Side-chain preferences of a minibinder against biotin carboxyl carrier protein

The binder covered a surface of strands and loops on the biotin carboxyl carrier protein of Streptomyces acetyl-CoA carboxylase, where a largely nonpolar patch lay among acidic side chains. Nothing was measured at the bench: all structures and effects described here came from computational prediction.

Target sequence: MVHRLTERAEVMSVSRELQVVASPVVGTFHAAPPQPNASPFVAVGQSVREGDTLCIVEAQGLMNEIPAERAGVIAERLVDHGAPVEYGQPLFTIK

Starting binder, 87 residues: SLSPEERAARQAGVARTAAGFRRTLAENPGIARREYRSYLRRILRPHFNLGMDREAERAVRQLLEVTDNPRVRRFYQELLPLIIAAQ

This is the structural model for those sequences.
């Protein structure tokens, strides 16, 4: 059985204009929901609000949704869909 | 902000961990690199948030030495001047 959880990202606010969202767990990066033909949660250049889901990091059958902690614009995605990620690995920058 | 005692304790902990990493690198380089990356990432945010900017800079410089993914390495290269500017 696959469980969905919401995990707070490892976030470092480097400046007033740059936030780094990092993985809170070791797992597999998913840019989109697990449904067939799902669009990615976010795209580079997209505006997001606090609480908007950015991605899922799947760990041992748990689908850990990673939300934005503040509003901003997705500047860069640092990980490809389906790639493994380590604890603390940067996933997104938000401006 | 940290007291001088708290700061010294964190600095000592980082030094012990770095020494441990160096001792194990030759025996199992892949695992040692991965474990050290994880450790450095765990301390980076707290050191920066606690005003330990030089320690955060040192952590990013070490992450550059042990990070293989080119997109992540470029991110740390871009992060480094921002941490330096915070000092």
């Amino acid at each position: 059985m696959v469980h969905r959880l919401t995990e707070r990202a490892e976030v470092m606010s480097v400046s007033r204009e740059l936030q780094v969202v990092a993985s809170p767990v070791v797992g597999t990066f998913h840019a989109a929901p697990p449904q067939p033909n799902a669009s990615p949660f976010v795209a580079v250049g997209q505006s997001v609000r606090e609480g908007d889901t950015l991605c899922i990091v799947e760990a041992q059958g748990l689908m850990n949704e990673i939300p934005a902690e503040r509003a901003g614009v997705i500047a860069e995605r640092l990980v490809d869909h389906g790639a493994p990620v380590e604890y603390g690995q940067p996933l997104f920058t938000i401006k | 902000s940290l007291s001088p005692e708290e700061r010294a304790a964190r600095q000592a902990g980082v030094a012990r961990t770095a020494a441990g990493f160096r001792r194990t690198l030759a025996e199992n380089p892949g695992i040692a690199r991965r474990e050290y990356r994880s450790y450095l990432r765990r301390i980076l945010r707290p050191h920066f948030n606690l005003g330990m900017d030089r320690e955060a800079e040192r952590a990013v410089r070490q992450l550059l030495e042990v990070t293989d993914n080119p997109r992540v390495r470029r991110f740390y290269q871009e992060l480094l001047p921002l941490i330096i500017a915070a000092q």

At the outset, arginines on binder helix 2 met the target loop from Glu86 to Gln89. On helix 4, Phe75 rested against target Val20, Leu78, Pro90 and Thr93, and Arg71 paired with target Asp80. All mutations were in the binder, and each variant was built from and compared with the best design so far, the current lead.

The first variant changed serine 38 to alanine, arginine 41 to alanine and arginine 42 to histidine. Ser38 had grazed target Tyr87, Arg42 had leaned on it, and Arg41 had formed a salt bridge with target Glu86. The combination was predicted to be deleterious. It could not be placed reliably on the target, and no single mutation could be blamed.

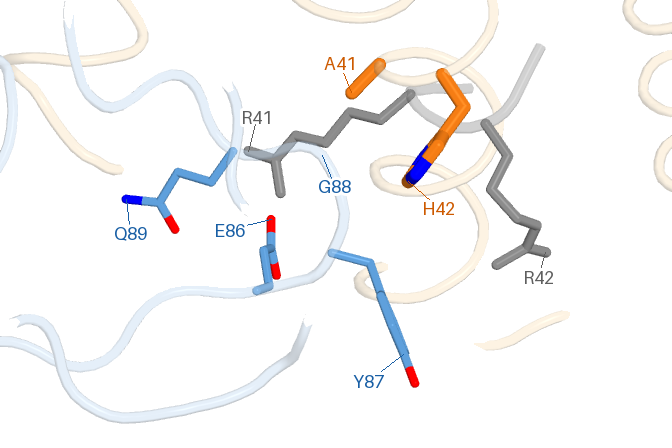
Arginine 41 to alanine and arginine 42 to histidine near target Glu86 and Tyr87, with old side chains gray, new ones orange and target residues blue. In every panel, a dashed line is a polar contact in that particular model; the text follows the consensus of the predictions, so the two can differ.

Arginine 45 to glutamate and phenylalanine 48 to isoleucine altered two helix 2 residues without persistent target contacts. The modelled interface improved greatly, and this became the current lead. Glu45 hydrogen-bonded to the target Val11 backbone, despite the like charge of target Glu10, while Ile48 met target Met12 and Val14. Binder Asn49 also bonded to the backbone there, so engaging this additional segment probably explained the gain.

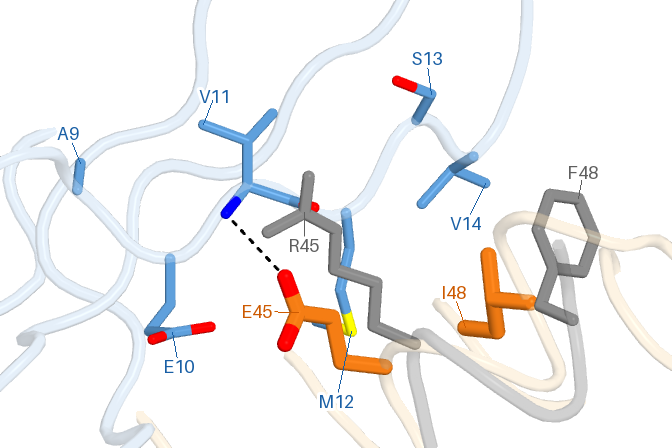
Arginine 45 to glutamate and phenylalanine 48 to isoleucine, along target Ala9 to Val14.

Arginine 42 to tyrosine was paired with arginine 71 to leucine. Arg42 had contacted target Tyr87, and Arg71 the target stretch from Arg77 to Asp80. The modelled interface deteriorated sharply, leaving no dependable placement. Leucine's inability to pair with Asp80 may have contributed.

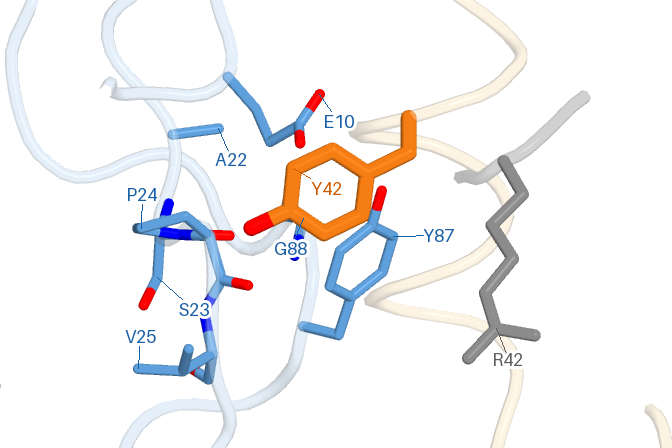
Arginine 42 to tyrosine, superimposed on the earlier pose, near target Pro24 and Tyr87.

Another variant combined tyrosine 36 to arginine, glutamate 45 to valine and valine 72 to leucine. Tyr36 had lacked stable contacts, Glu45 had adjoined target Glu10 to Met12, and Val72 had touched target Gln89 and Pro90. The set was predicted to be beneficial and was carried forward. The binder shifted, bringing Val45 onto target Val20 and Ala22 and moving Asn49 to target Gln19 and Val20. Leu72 kept the same partners, and Arg36 had none. Exchanging charge repulsion for nonpolar packing plausibly helped, although that mutation was not isolated.

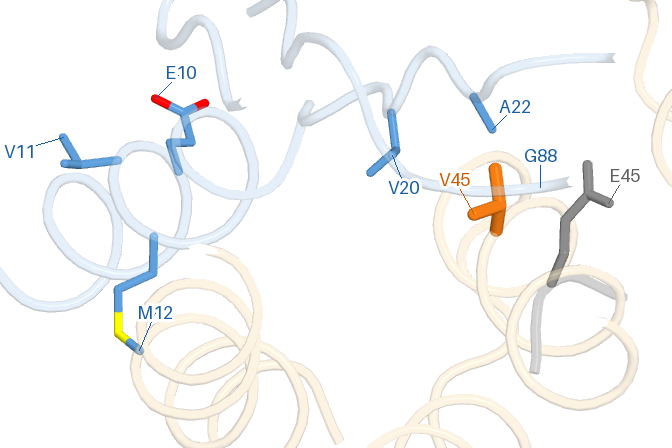
Glutamate 45 to valine, with target Glu10, Met12, Val20 and Ala22.

Leucine 72 to lysine and phenylalanine 75 to glutamine replaced two residues that had both rested on target Pro90. The pair was predicted to be strongly deleterious. No reliable complex emerged, possibly because polar side chains suited this nonpolar patch poorly.

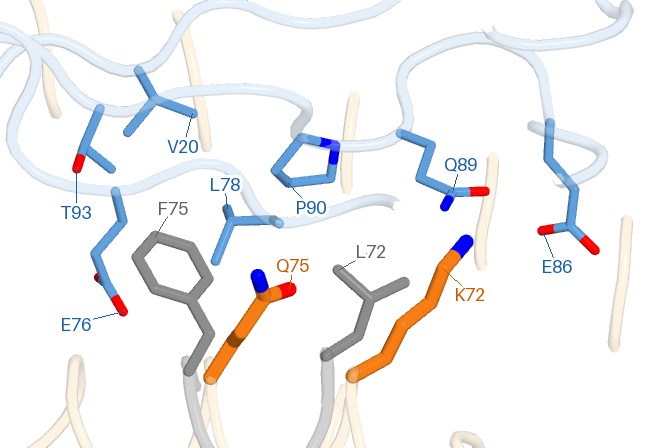
Phenylalanine 75 to glutamine and leucine 72 to lysine, overlaid on the earlier pose, near target Leu78 and Pro90.

Phenylalanine 75 to tyrosine, made alone, added a hydroxyl to the ring lying against target Leu78, Pro90 and Thr93. The modelled interface deteriorated severely, and the binder's position became uncertain. The site apparently lacked room or a hydrogen-bonding partner for the hydroxyl.

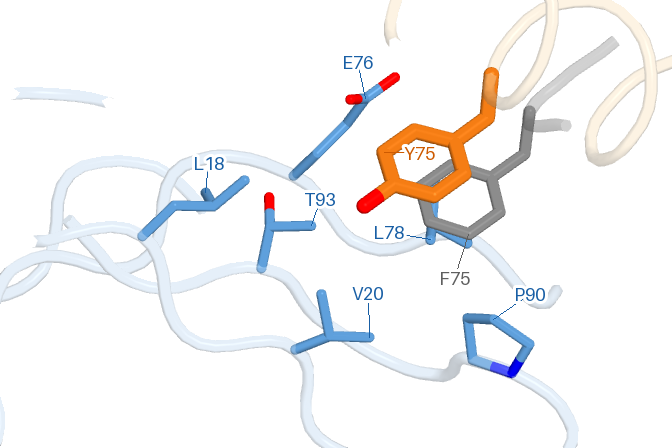
Phenylalanine 75 to tyrosine, among target Leu78, Pro90 and Thr93.

Asparagine 49 to valine accompanied isoleucine 83 to glutamate. Asn49 had hydrogen-bonded to target Gln19 and the Val20 backbone, whereas Ile83 had no regular partner. The prediction was strongly deleterious. Val49 only brushed target Leu18 and Val20, Glu83 remained unengaged, and binder Val45 lost target Ala22. Valine's side chain cannot form hydrogen bonds, which suggested position 49 as the cause.

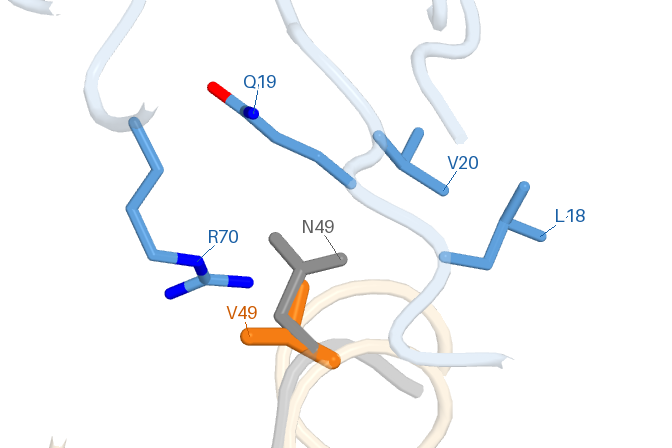
Asparagine 49 to valine, beside target Leu18, Gln19 and Val20.

Arginine 41 to alanine, on its own, removed a salt bridge to target Glu86 and hydrogen bonds to the target backbone at Tyr87 and Gly88. The modelled interface improved, and the variant became the current lead. Ala41 sat against Gly88, binder Ser38 gained a bond to the Tyr87 backbone, and binder Tyr76 reached target Pro90. A smaller side chain may have let the helix settle closer to the loop, outweighing the lost bonds.

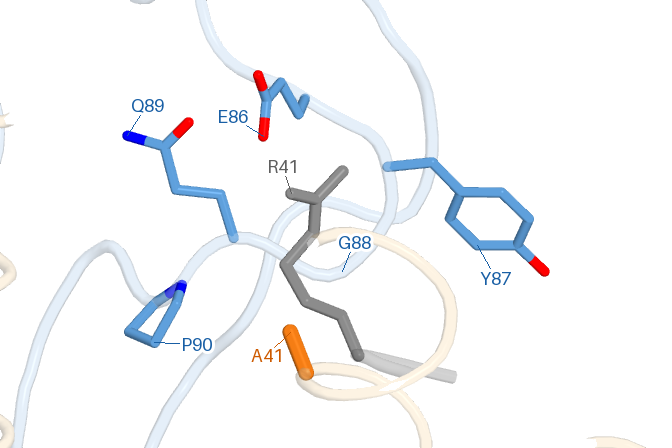
Arginine 41 to alanine, facing target Glu86 to Pro90.

Alanine 41 to serine, at the contact with target Gly88, was combined with phenylalanine 75 to tyrosine, over target Leu78, Pro90 and Thr93. This was predicted to be highly deleterious. Ser41 retained its contact but Tyr75 lost Pro90, and the earlier single mutation likewise pointed to the tyrosine.

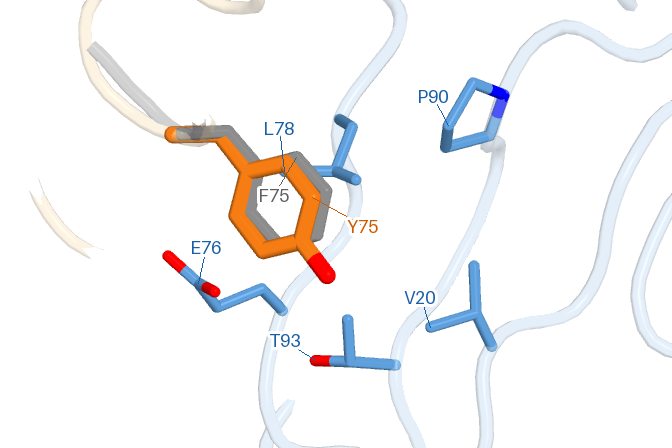
Phenylalanine 75 to tyrosine, with target Val20, Leu78, Pro90 and Thr93.

Arginine 7 to aspartate reversed a charge on helix 1 that had made no lasting target contact. It was predicted to be neutral and was not retained. Asp7 also stayed out of the interface.

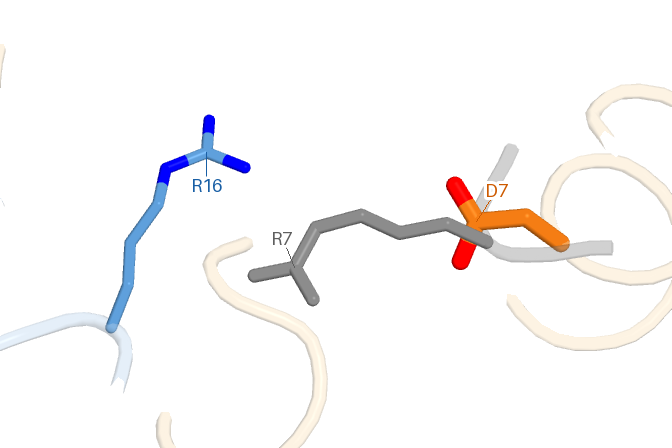
Arginine 7 to aspartate, with target Arg16.

Alanine 41 to serine, arginine 42 to valine and isoleucine 48 to asparagine came together. The first two residues had touched target Gly88 and Tyr87, respectively, while Ile48 by now only skimmed target Ser15, Leu18 and Val20. The modelled interface held about level, and the current lead stood. Ser41 and Val42 kept those partners, and Asn48 hydrogen-bonded to target Arg16 and Leu18, suggesting some latitude at these positions.

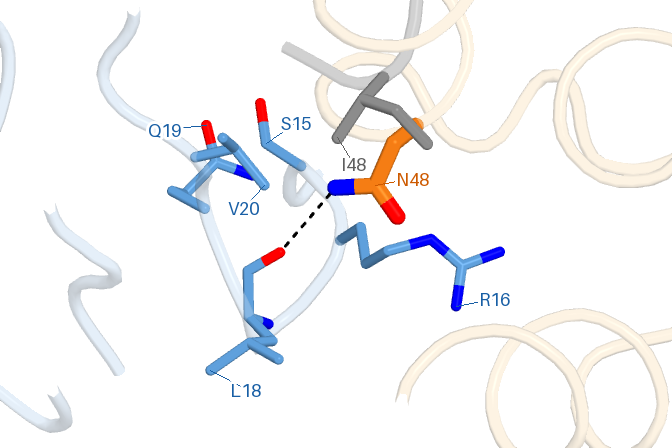
Isoleucine 48 to asparagine, near target Arg16 and Leu18.

Leucine 72 to proline replaced a side chain lying on target Gln89 and Pro90. The prediction was neutral, and the current lead kept leucine. The binder shifted and Pro72 made no consistent contact, implying that this packing was dispensable.

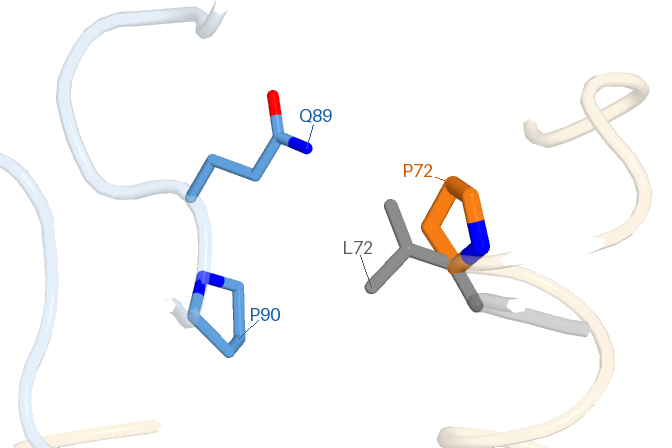
Leucine 72 to proline, beside target Gln89 and Pro90.

The next variant carried arginine 42 to valine, isoleucine 48 to valine and tyrosine 76 to glutamine. Arg42 had met target Tyr87 and Tyr76 target Pro90, with Ile48 only marginally engaged. The modelled interface deteriorated. In a shifted pose, Val42 kept Tyr87 and the Val48 backbone bonded to target Arg16, but neither Gln76 nor binder Leu72 held Pro90. Reduced cover of that proline was a plausible cause.

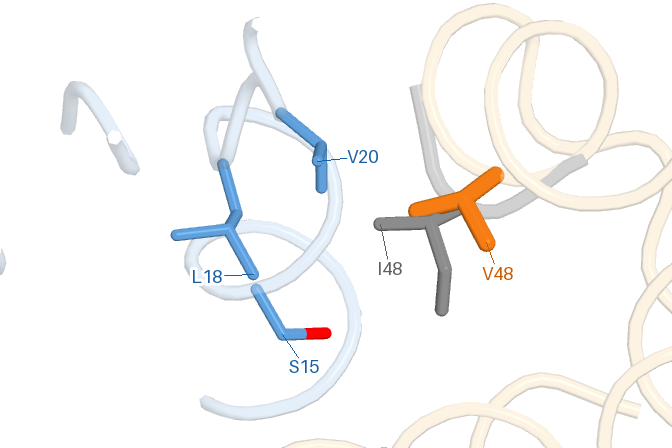
Isoleucine 48 to valine, near target Ser15, Leu18 and Val20.

Arginine 22 to tyrosine and glutamine 62 to glutamate affected residues on helices 1 and 3, neither in regular contact with the target. Together they were predicted to be strongly deleterious. Neither new residue engaged the target, and binder Ile48 gained contact with target Val20, so the contacts did not explain the result.

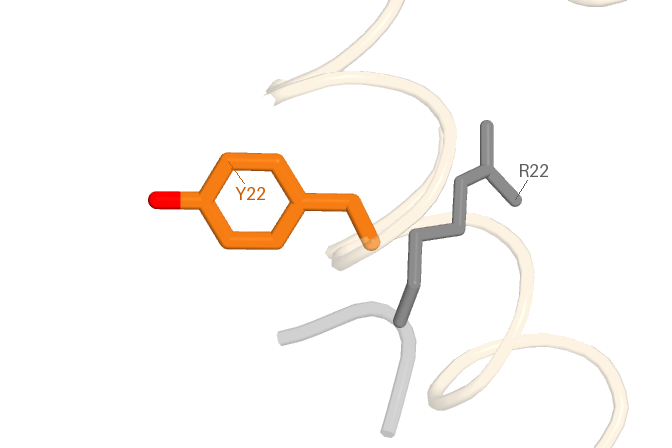
Arginine 22 to tyrosine, with no target residue near enough to show.

Asparagine 49 to isoleucine changed only the residue bonded to target Gln19 and Val20. A large deterioration of the modelled interface followed. Ile49 scarcely reached Val20, binder Val45 lost target Ala22, and binder Arg71 approached the like charge of target Arg77. As with valine, a branched nonpolar residue seemed unable to replace asparagine's hydrogen bonding to the strand.

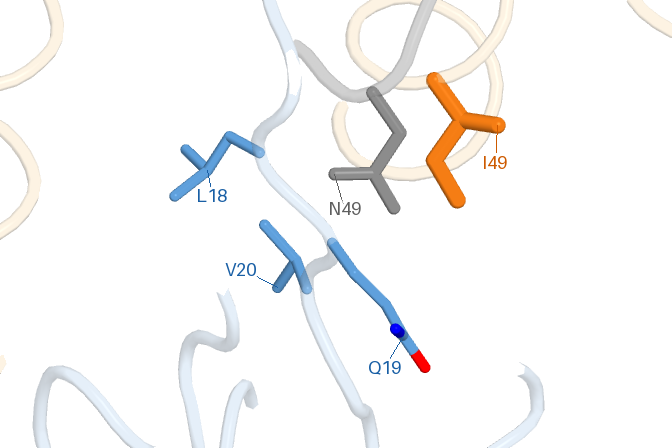
Asparagine 49 to isoleucine, alongside target Leu18, Gln19 and Val20.

Arginine 7 to glutamate and alanine 85 to valine involved two residues lacking stable target partners. The variant was predicted to be neutral and was set aside. Glu7 remained free and Val85 merely grazed target Met12, presumably too lightly to matter.

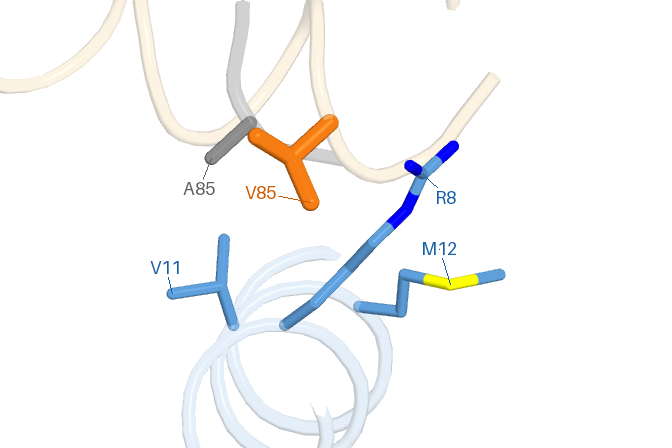
Alanine 85 to valine, near target Arg8, Val11 and Met12.

Leucine 72 to lysine, now alone, placed a charge where leucine had met target Gln89 and Pro90. The modelled interface deteriorated. Lys72 gained a salt bridge to target Glu86 and a hydrogen bond to Gln89, but left Pro90. Since proline had surrendered that contact harmlessly, the cost of partly burying a charge was a likelier explanation.

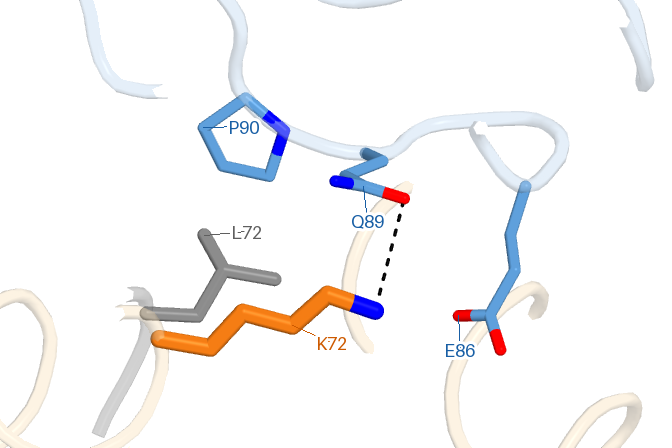
Leucine 72 to lysine, with target Glu86, Gln89 and Pro90.

Arginine 71 to lysine was joined by glutamine 87 to histidine. Arg71 had lain on target Leu78 and paired with Asp80, while binder Gln87 had brushed target Arg8. The predicted effect was neutral, leaving the current lead in place. His87 had no steady partner, and Lys71 preserved both interactions, suggesting that either positive residue served.

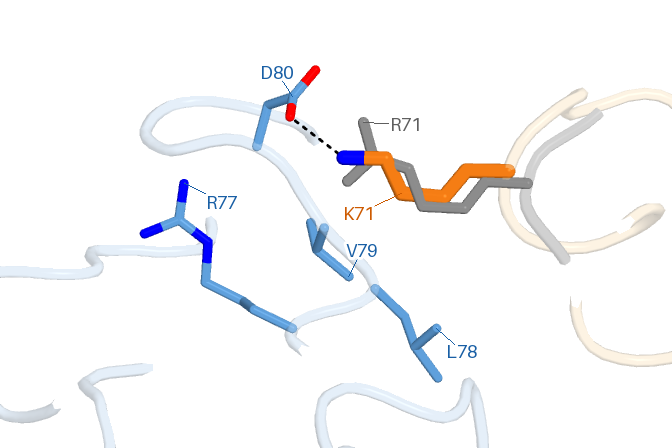
Arginine 71 to lysine, beside target Leu78 and Asp80.

Arginine 37 to aspartate, arginine 42 to lysine and arginine 71 to tyrosine replaced partners of target Glu86, Tyr87 and Asp80, respectively. The modelled interface deteriorated greatly. Asp37 lost contact, Lys42 touched target Tyr87 and Gly88, Tyr71 hydrogen-bonded to Asp80, and binder Ala41 left Gly88. Losing two salt bridges probably mattered, although the mutations' shares could not be separated.

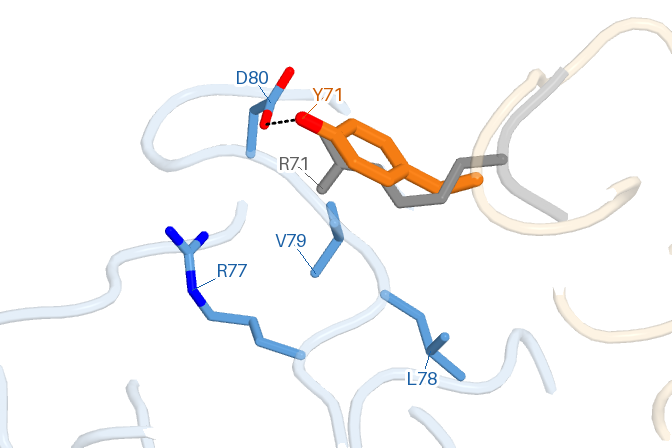
Arginine 71 to tyrosine, along target Arg77 to Asp80.

The best design overall was the variant that introduced arginine 41 to alanine alone, inheriting Arg36, Val45, Ile48 and Leu72. Its interface was modelled with confidence and was greatly improved over the start.

Final binder: SLSPEERAARQAGVARTAAGFRRTLAENPGIARRERRSYLARILVPHINLGMDREAERAVRQLLEVTDNPRLRRFYQELLPLIIAAQ

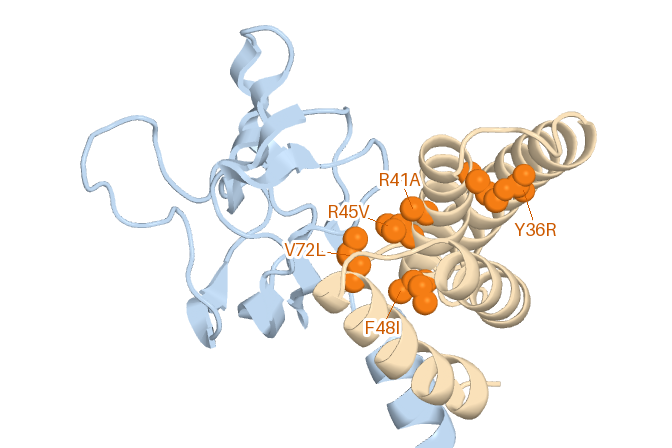
The final complex, with the target pale blue, the binder pale orange and side chains differing from the start as orange spheres.

The predictions favored a binder with phenylalanine at position 75, over target Leu78, Pro90 and Thr93, and asparagine at 49, bonded to the target strand at Gln19 and Val20. They also favored a small residue at 41, against target Gly88. Less directly, combined mutations supported a nonpolar Val45 on target Val20 and Ala22, Tyr76 on target Pro90, and positive charges at 37 and 71 opposite target Glu86 and Asp80. Binder positions 42 and 48 appeared more permissive. The changes to avoid, on this computed evidence, were added polarity at 75, even one hydroxyl, branched nonpolar residues at 49, and lysine at 72 despite its extra salt bridge.